# Substitutions in a nanobody against the regulator of sigma E protease

Target, from the *Escherichia coli* regulator of sigma E protease: GSVRPVVGEIAANSIAAEAQIAPGTELKAVDGIETPDWDAVRLQMVDKIGDESTTITVAPFGSDQRRDVKLDLRHWAFEPDKEDPVSSLGIRPRGPQ

Starting nanobody: QVQLQESGGGLVQAGGSLRLSCVASGRTENLRARVWFRQAPGKERKFVAAILGKYTLLAESVKGRFTISRDNAKNTVHLQMNSLKPEDTAVYYCHSRDKKTKEEYWGKGTQVTVSS

Structure prediction before any mutation:
């Protein structure tokens, strides 16, 4: 299968940090839509441009249980065609294992 | 009601180019991103490219080879596919979602076959 969208690093004071997403977390869904890989995560985040919030379903490091976290998008902005939507949230994907 | 119609598929030799089009008709004012997916036989449907306003996104596997653009006057999105490889062989589907009703719309697909 494809590489699962596991967080490698979280930038301090980022949207992801404020939502308490930690390294090792797997992103399972965005607003209930399953995200089997990082391209799926990126697509769903593009769909949220202009929205005030979104909910990400996660499986935290060391846990197989899903829970929802809310991202505050009211101050989320990034340059078209210059920035990755995932990195603009403060998330660096974990490399292939 | 929204209809999405793809066109531009066909048979092409490796290294060649194709340009796919997706025209949207009907009540399109609340559609979000226009998205291309593809599905090879026996494989899962996979994301290829999306466009919403000025924002574009390409799957890693097609960056540098594919581009996506929109003609707002014709409510049409294009996928320019260059440097095609046999692994690009798939049915290509156009997709969009209505922001208000959350209804999803899919085209019927257009076949792209890349021969060596």
């Amino acid at each position: 299968g494809s590489v699962r969208p596991v967080v490698g690093e979280i930038a301090a004071n980022s949207i992801a940090a404020e939502a308490q997403i930690a390294p090792g977390t797997e992103l399972k869904a965005v607003d209930g839509i399953e995200t089997p890989d990082w391209d799926a995560v990126r697509l769903q985040m593009v769909d949220k441009i202009g929205d005030e919030s979104t909910t990400i379903t996660v499986a935290p490091f060391g846990s197989d249980q899903r829970r929802d976290v809310k991202l505050d998008l009211r101050h989320w902005a990034f340059e078209p065609d210059k920035e990755d939507p995932v990195s603009s949230l403060g998330i660096r994907p974990r490399g292939p294992q | 009601q929204v209809q999405l119609q793809e066109s531009g598929g066909g048979l092409v030799q490796a290294g060649g180019s194709l340009r796919l089009s997706c025209v949207a008709s009907g009540r399109t004012e609340n559609l979000r991103a226009r998205v291309w997916f593809r599905q090879a036989p026996g494989k899962e449907r996979k994301f290829v490219a999306a466009i919403l306003g000025k924002y574009t996104l390409l799957a890693e596997s097609v960056k540098g080879r594919f581009t996506i653009s929109r003609d707002n006057a014709k409510n049409t999105v294009h996928l320019q596919m260059n440097s095609l490889k046999p692994e690009d062989t798939a049915v290509y589907y156009c997709h969009s979602r209505d922001k208000k009703t959350k209804e999803e719309y899919w085209g019927k697909g257009t076949q792209v076959t890349v021969s060596s």

The site combines the target's helical residues Asp39, Arg42, Leu43, Val46 and Asp47 with loop residues including Ile49, Phe78 and Pro80. Numbering runs sequentially along each chain, without an antibody scheme. Every structure and every effect on binding here is computed rather than measured. Each variant is compared with the template, the best design so far.

## Leu52Phe and Tyr55Asn

What follows from moving an aromatic ring within CDR2?

Prediction: The modelled interface deteriorates. Phe52 keeps target Val46 and adds Pro80, but Asn55 gives up the tyrosine's packing on target Ile49 and Phe78. Binder Arg32 also loses its salt bridge to target Asp47. Either substitution could be responsible.

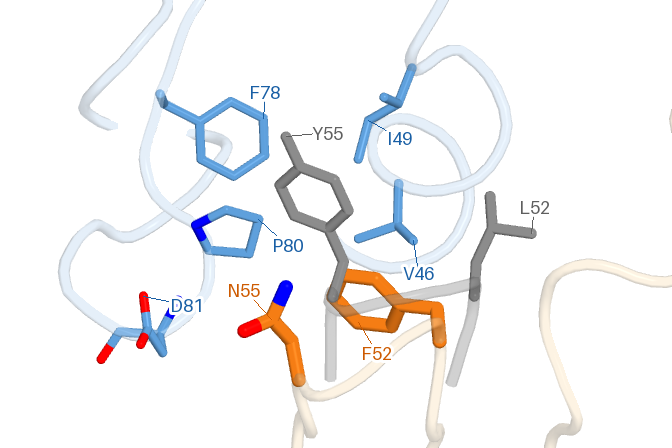
Leu52Phe and Tyr55Asn near target Val46, Ile49, Phe78 and Pro80, with old side chains gray, new ones orange and target residues blue. Only one of the repeated predictions is pictured each time, with dashes for its possible hydrogen bonds; the description keeps to bonds found in a majority of the models.

## Arg32Lys

Can lysine stand in for arginine in CDR1?

Prediction: Predicted affinity is about unchanged, and the template stays. Arg32 forms a salt bridge with target Asp47 and hydrogen bonds to the Asp47 and Ile49 backbones, whereas Lys32 only grazes Ile49. The pose shifts, and new CDR2 contacts with target Pro80 and Asp81 may compensate.

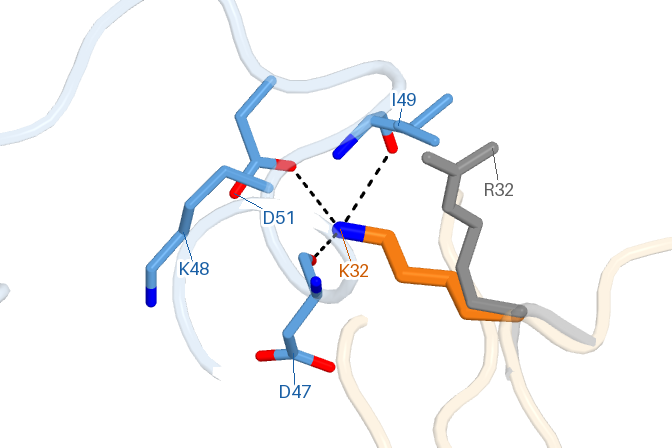
Arg32Lys near target Asp47 and Ile49, with the old binder laid onto the new pose.

## Arg32Tyr and Ala50Tyr

How do tyrosines fare in CDR1 and CDR2 together?

Prediction: Predicted affinity is far lower, and no reliable pose emerges. Tyr32 removes the charge facing target Asp47, while Tyr50 adds bulk where alanine just brushes target Leu43. Crowding is plausible but unconfirmed.

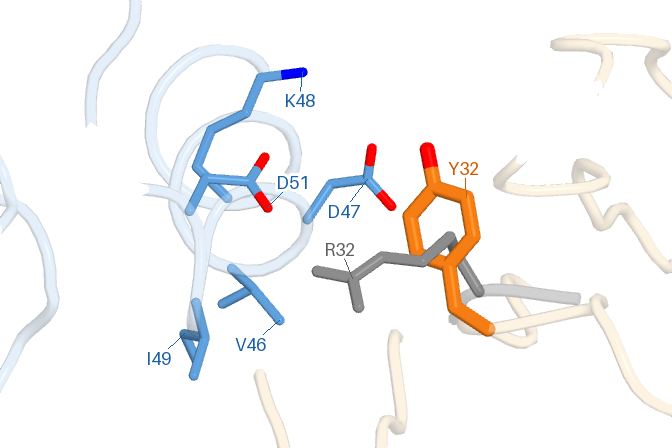
Arg32Tyr near target Asp47 and Ile49, with the variant laid onto the earlier pose.

## Tyr55Leu and Leu57Met

Are other hydrophobic side chains interchangeable with these CDR2 residues?

Prediction: The modelled interface deteriorates sharply, leaving the binder's placement uncertain. In the template, Tyr55 covers target Ile49, Phe78 and Pro80, and Leu57 rests on target Arg42 and Leu43. Hydrophobicity alone seems insufficient for at least one position.

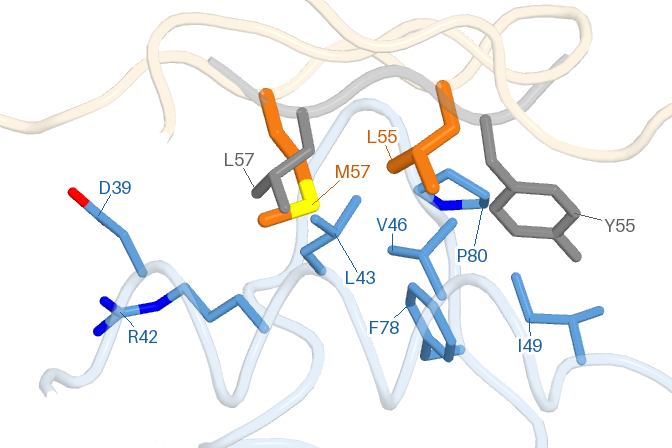
Tyr55Leu and Leu57Met near target Arg42, Leu43, Ile49, Phe78 and Pro80.

## Tyr55Phe and Leu57Phe

What about phenylalanine at both positions?

Prediction: Predicted affinity is much lower, with no dependable pose. Position 55 loses only its hydroxyl, while position 57 gains a ring beside the target helix. This pair cannot separate their effects.

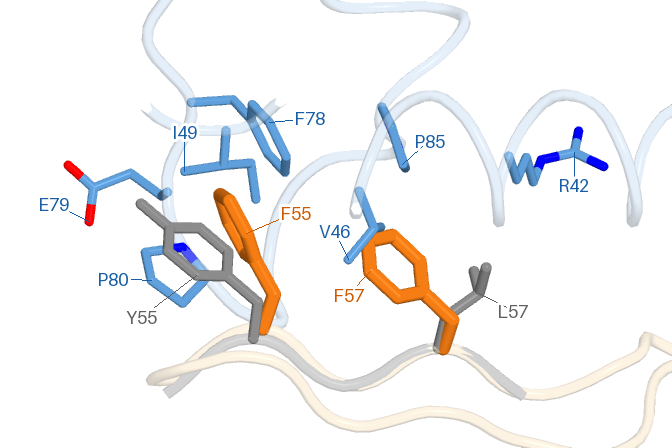
Tyr55Phe and Leu57Phe near target Arg42, Phe78 and Pro80, with the variant laid onto the earlier pose.

## Ala33Leu

What does a larger aliphatic residue do in CDR1?

Prediction: The modelled interface improves, and this variant becomes the template. Alanine hardly reaches target Asp47; leucine packs against it, probably filling spare room. Binder Lys99 gains a hydrogen bond to the Asp47 backbone, while Arg32 loses its hydrogen bond and salt bridge to that residue.

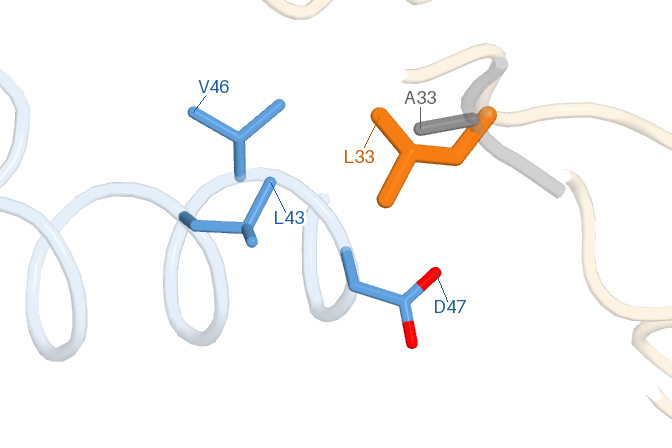
Ala33Leu near target Leu43, Val46 and Asp47.

## Ala50Tyr and Leu57Val

What happens when one CDR2 residue grows and another shrinks?

Prediction: Predicted affinity is far lower, and the complex cannot be placed with confidence. Tyr50 may crowd target Leu43, or Val57 may be too short to preserve leucine's packing on target Arg42 and Leu43.

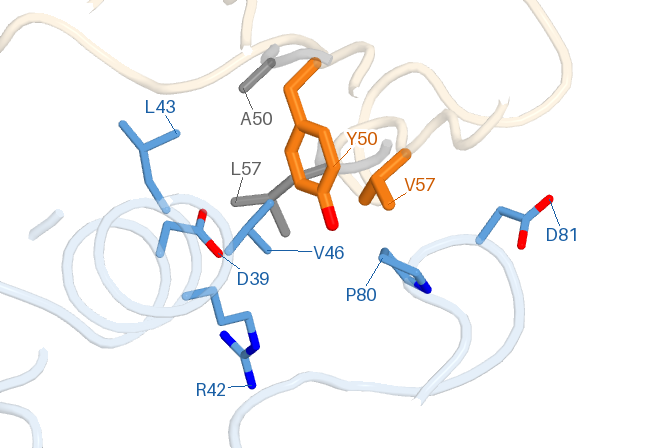
Ala50Tyr and Leu57Val near target Arg42, Leu43 and Val46.

## Ala50Met and Thr56Arg

How does CDR2 respond to two long, flexible side chains?

Prediction: The modelled interface deteriorates greatly. Met50 reaches target Leu43 and Val46, but the pose shifts. Arg56 loses threonine's hydrogen bond to target Asp81 and finds no lasting partner, despite their opposite charges. Both substitutions may contribute.

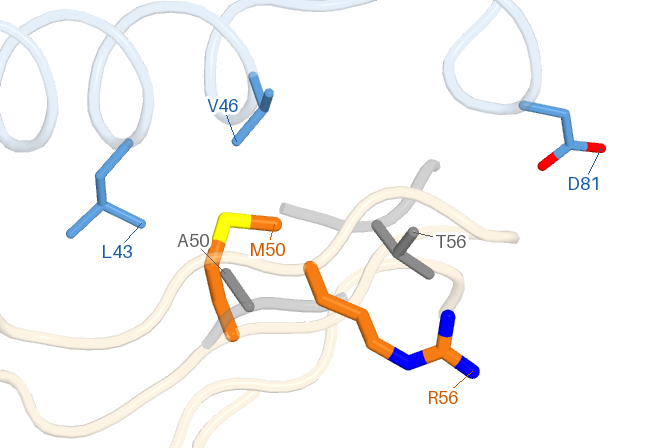
Ala50Met and Thr56Arg near target Leu43, Val46 and Asp81.

## Tyr55Ser

Can a small hydroxyl-bearing residue replace this CDR2 tyrosine?

Prediction: Predicted affinity is lower. Serine keeps target Pro80 but loses Ile49 and Phe78, although binder Leu52 picks up Ile49. As with Asn55, the side chain seems too small to span this hydrophobic patch.

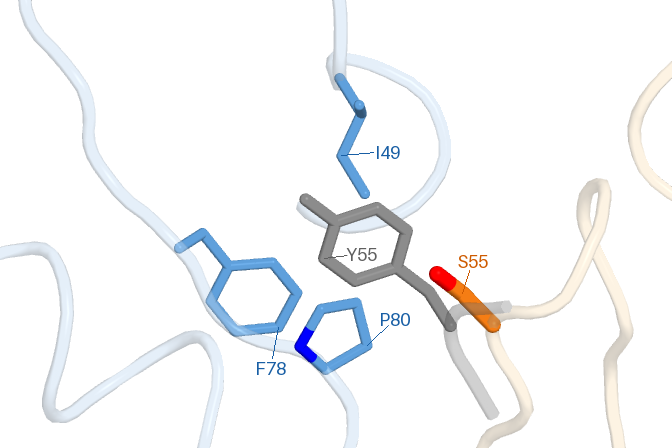
Tyr55Ser near target Ile49, Phe78 and Pro80.

## Leu57Phe

What does phenylalanine at position 57 do alone?

Prediction: The modelled interface deteriorates severely. The ring leaves leucine's partners, target Arg42 and Leu43, for Val46 and Pro80, and binder Tyr55 loses target Ile49 and Phe78. Phe57 apparently disrupts its neighbour's packing, and could explain the earlier result with paired phenylalanines.

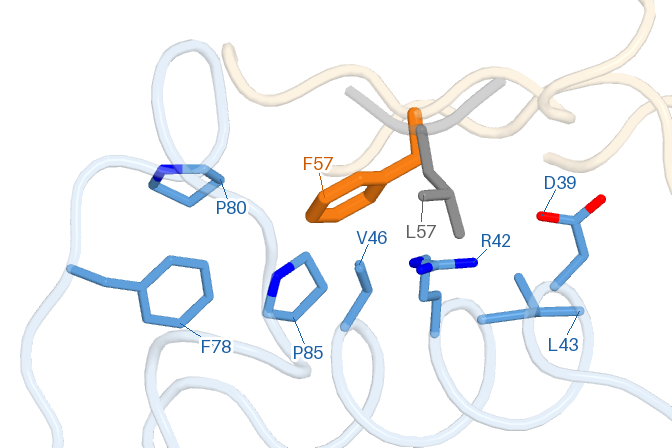
Leu57Phe near target Arg42, Leu43, Val46 and Pro80.

## Ala50Ile

How does a branched hydrophobic residue fare at position 50?

Prediction: Predicted affinity is much lower. Isoleucine packs on target Leu43 and Val46, which alanine scarcely reaches, but the pose shifts and binder Leu33 leaves target Asp47. As with methionine, the bulk probably pushes the binder out of position.

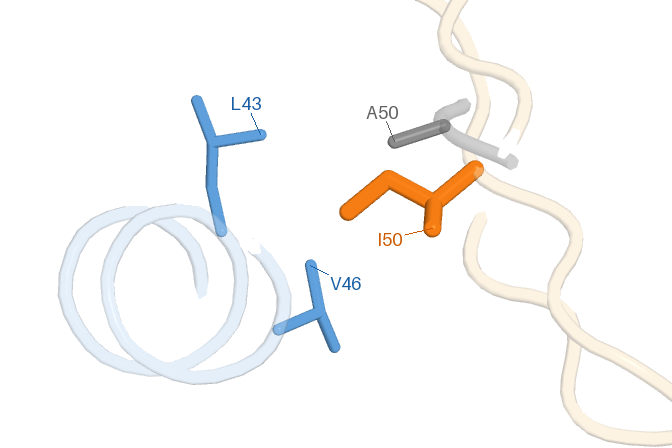
Ala50Ile near target Leu43 and Val46.

## Leu33His

What changes with a polar ring at position 33?

Prediction: The modelled interface deteriorates. Histidine trades leucine's packing on target Asp47 for a hydrogen bond and packs on target Val46. The pose shifts, and binder Phe47 loses target Asp39. The new bond apparently does not repay that disturbance.

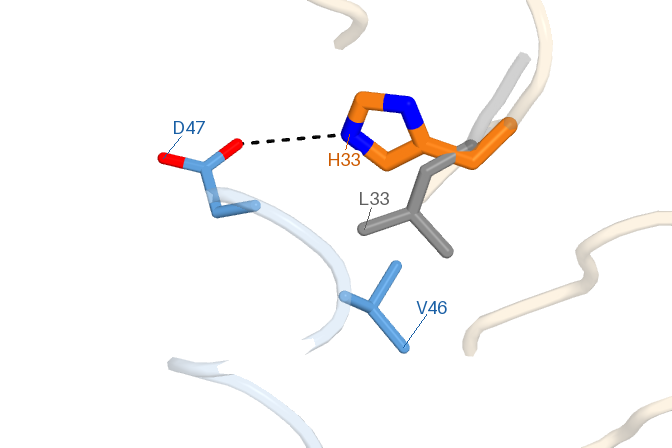
Leu33His near target Val46 and Asp47, with the old binder laid onto the new pose.

## Leu52Lys and Leu58Tyr

What do a positive charge and an aromatic ring bring to CDR2?

Prediction: Predicted affinity is higher, and both substitutions enter the template. Lys52 preserves leucine's packing on target Val46, adding a salt bridge to Asp47 and hydrogen bonds to the Asp47 and Ile49 backbones. Binder Arg32 loses its bond to Ile49, while Tyr55 gains one to the target's Phe78 backbone. Tyr58, like leucine, only skims target Asp39. The contacts point toward lysine, but neither substitution is tested alone.

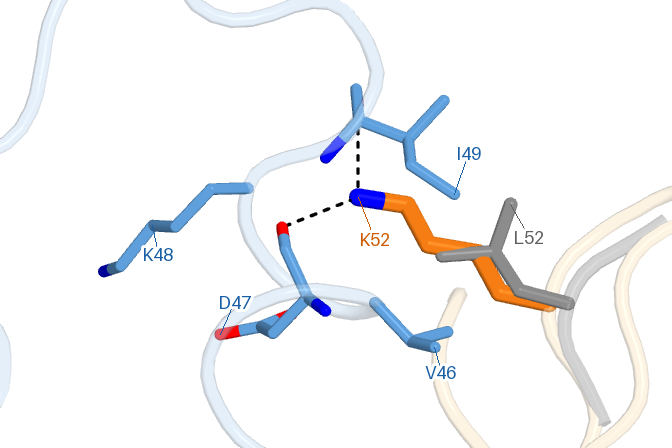
Leu52Lys near target Val46, Asp47 and Ile49.

## Lys100Arg and Glu103Ile

What is the effect of altering these charged CDR3 residues?

Prediction: The modelled interface is essentially unchanged, so neither substitution is kept. Neither position holds a stable contact with the target before or after, which probably explains the indifference.

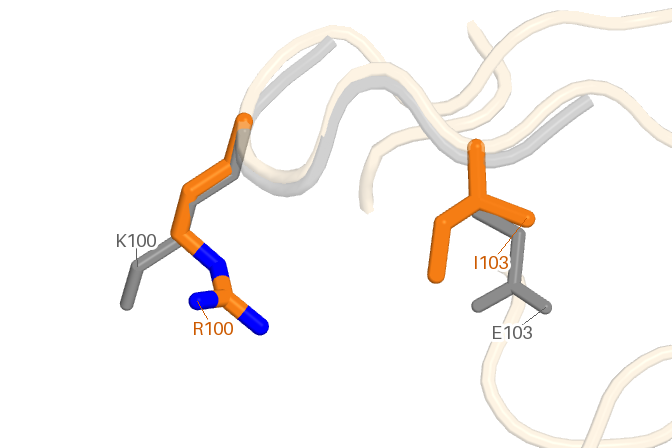
Lys100Arg and Glu103Ile, with no target residue close enough to draw.

## Tyr58Trp and Arg97Gln

How do a larger CDR2 ring and a neutralized CDR3 residue combine?

Prediction: Predicted affinity is lower. Tyr58 and Arg97 lightly touch target Asp39 and Ile33, respectively, and their replacements make no persistent contact. Such small losses do not clearly explain the result.

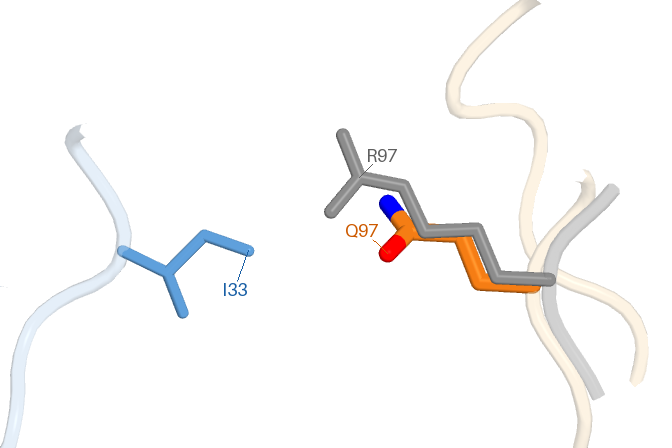
Arg97Gln near target Ile33.

## Ala50Val

Is there room for valine at position 50?

Prediction: The modelled interface deteriorates. Valine adds packing on target Leu43 and Val46, but binder Leu57 loses Leu43 and Tyr55 loses its hydrogen bond to target Phe78. Even modest growth seems to unsettle the neighbours.

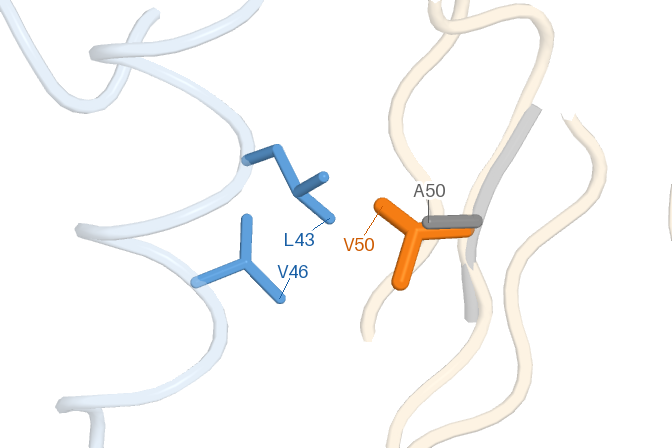
Ala50Val near target Leu43 and Val46.

## Leu57Gln

What does a polar residue of similar size do at position 57?

Prediction: Predicted affinity is far lower. Glutamine keeps target Arg42 and Leu43 and hydrogen bonds to Asp39, but gives up Val46. Binder Lys52 loses its bonds to the target's Asp47 and Ile49 backbones, and Tyr55 leaves Ile49. Leucine's nonpolar shape probably helps seat the whole loop.

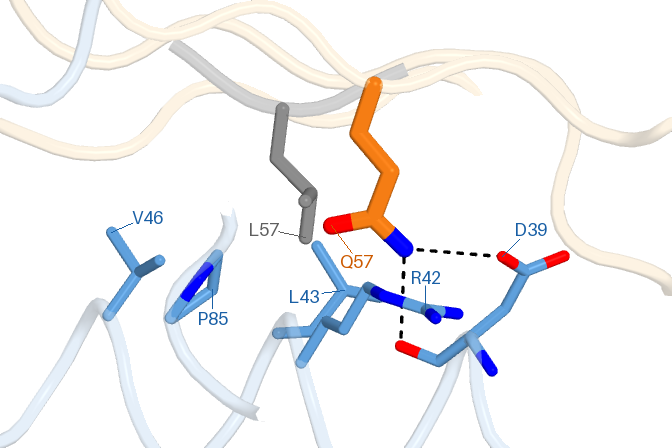
Leu57Gln near target Asp39, Arg42, Leu43 and Val46.

## Lys100Arg

What does this CDR3 substitution do by itself?

Prediction: Predicted affinity holds about level, and the template stays. Arg100, like lysine, has no consistent target partner. Binder Lys52 gains packing on target Asp47, without evident benefit.

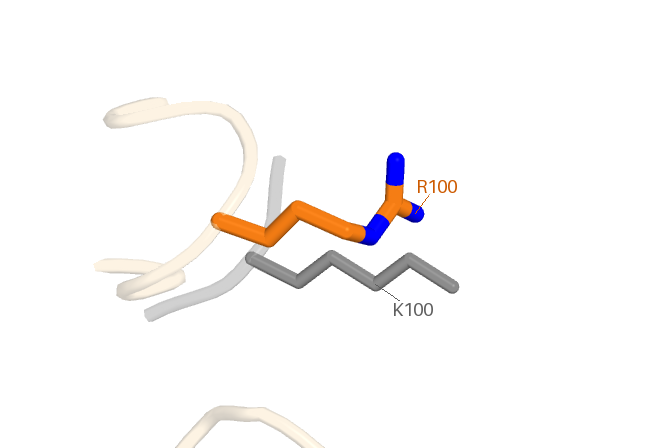
Lys100Arg, with no target residue near enough to show.

## Leu33Arg and Leu57Arg

Can arginines replace these CDR1 and CDR2 leucines?

Prediction: The modelled interface deteriorates drastically, and no trustworthy pose remains. In the template, Leu33 packs on target Leu43 and Asp47, and Leu57 on target Arg42, Leu43 and Val46. Burying charge there is probably costly, and Arg42 may repel Arg57.

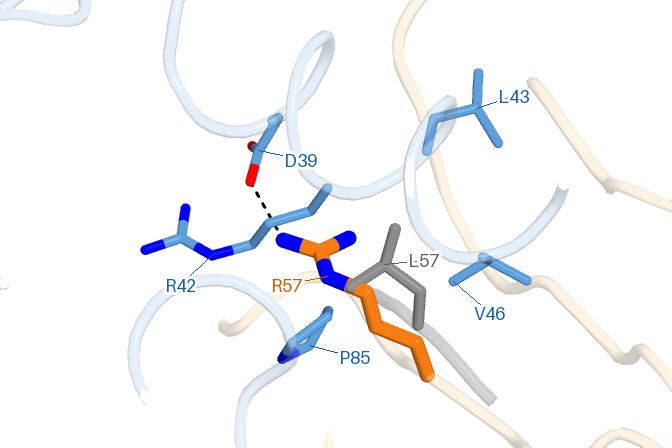
Leu57Arg near target Asp39, Arg42, Leu43 and Val46.

## What the target wants

The best design carries Ala33Leu, Leu52Lys and Leu58Tyr. Its interface is confidently modelled, and its predicted affinity is far higher than at the start.

Final nanobody: QVQLQESGGGLVQAGGSLRLSCVASGRTENLRLRVWFRQAPGKERKFVAAIKGKYTLYAESVKGRFTISRDNAKNTVHLQMNSLKPEDTAVYYCHSRDKKTKEEYWGKGTQVTVSS

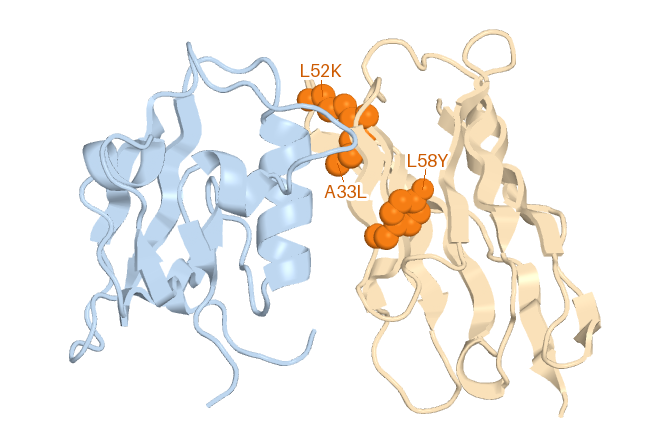
The final complex, with the target pale blue, the binder pale orange and side chains that differ from the start as orange spheres.

The predictions favor a close nonpolar fit over the target helix around Leu43 and Val46. Binder Leu33 and Leu57 provide it, supported by Val35 and framework Phe47. Binder Tyr55 spans target Ile49, Phe78 and Pro80, with Lys54 also against Pro80.

Around target Asp47, the predictions favor long, positively charged side chains. Binder Lys52, introduced alongside Tyr58, pairs with Asp47 and bonds to the nearby backbone, while Lys99 forms salt bridges with target Asp47 and Asp51.

They disfavor anything larger than alanine at binder position 50, histidine at 33, small polar residues at 55, and aromatic or polar replacements for Leu57. The substitutions tried at 100 and 103 make little difference. A new contact appears to be of little use when it displaces the residues already seated on the target.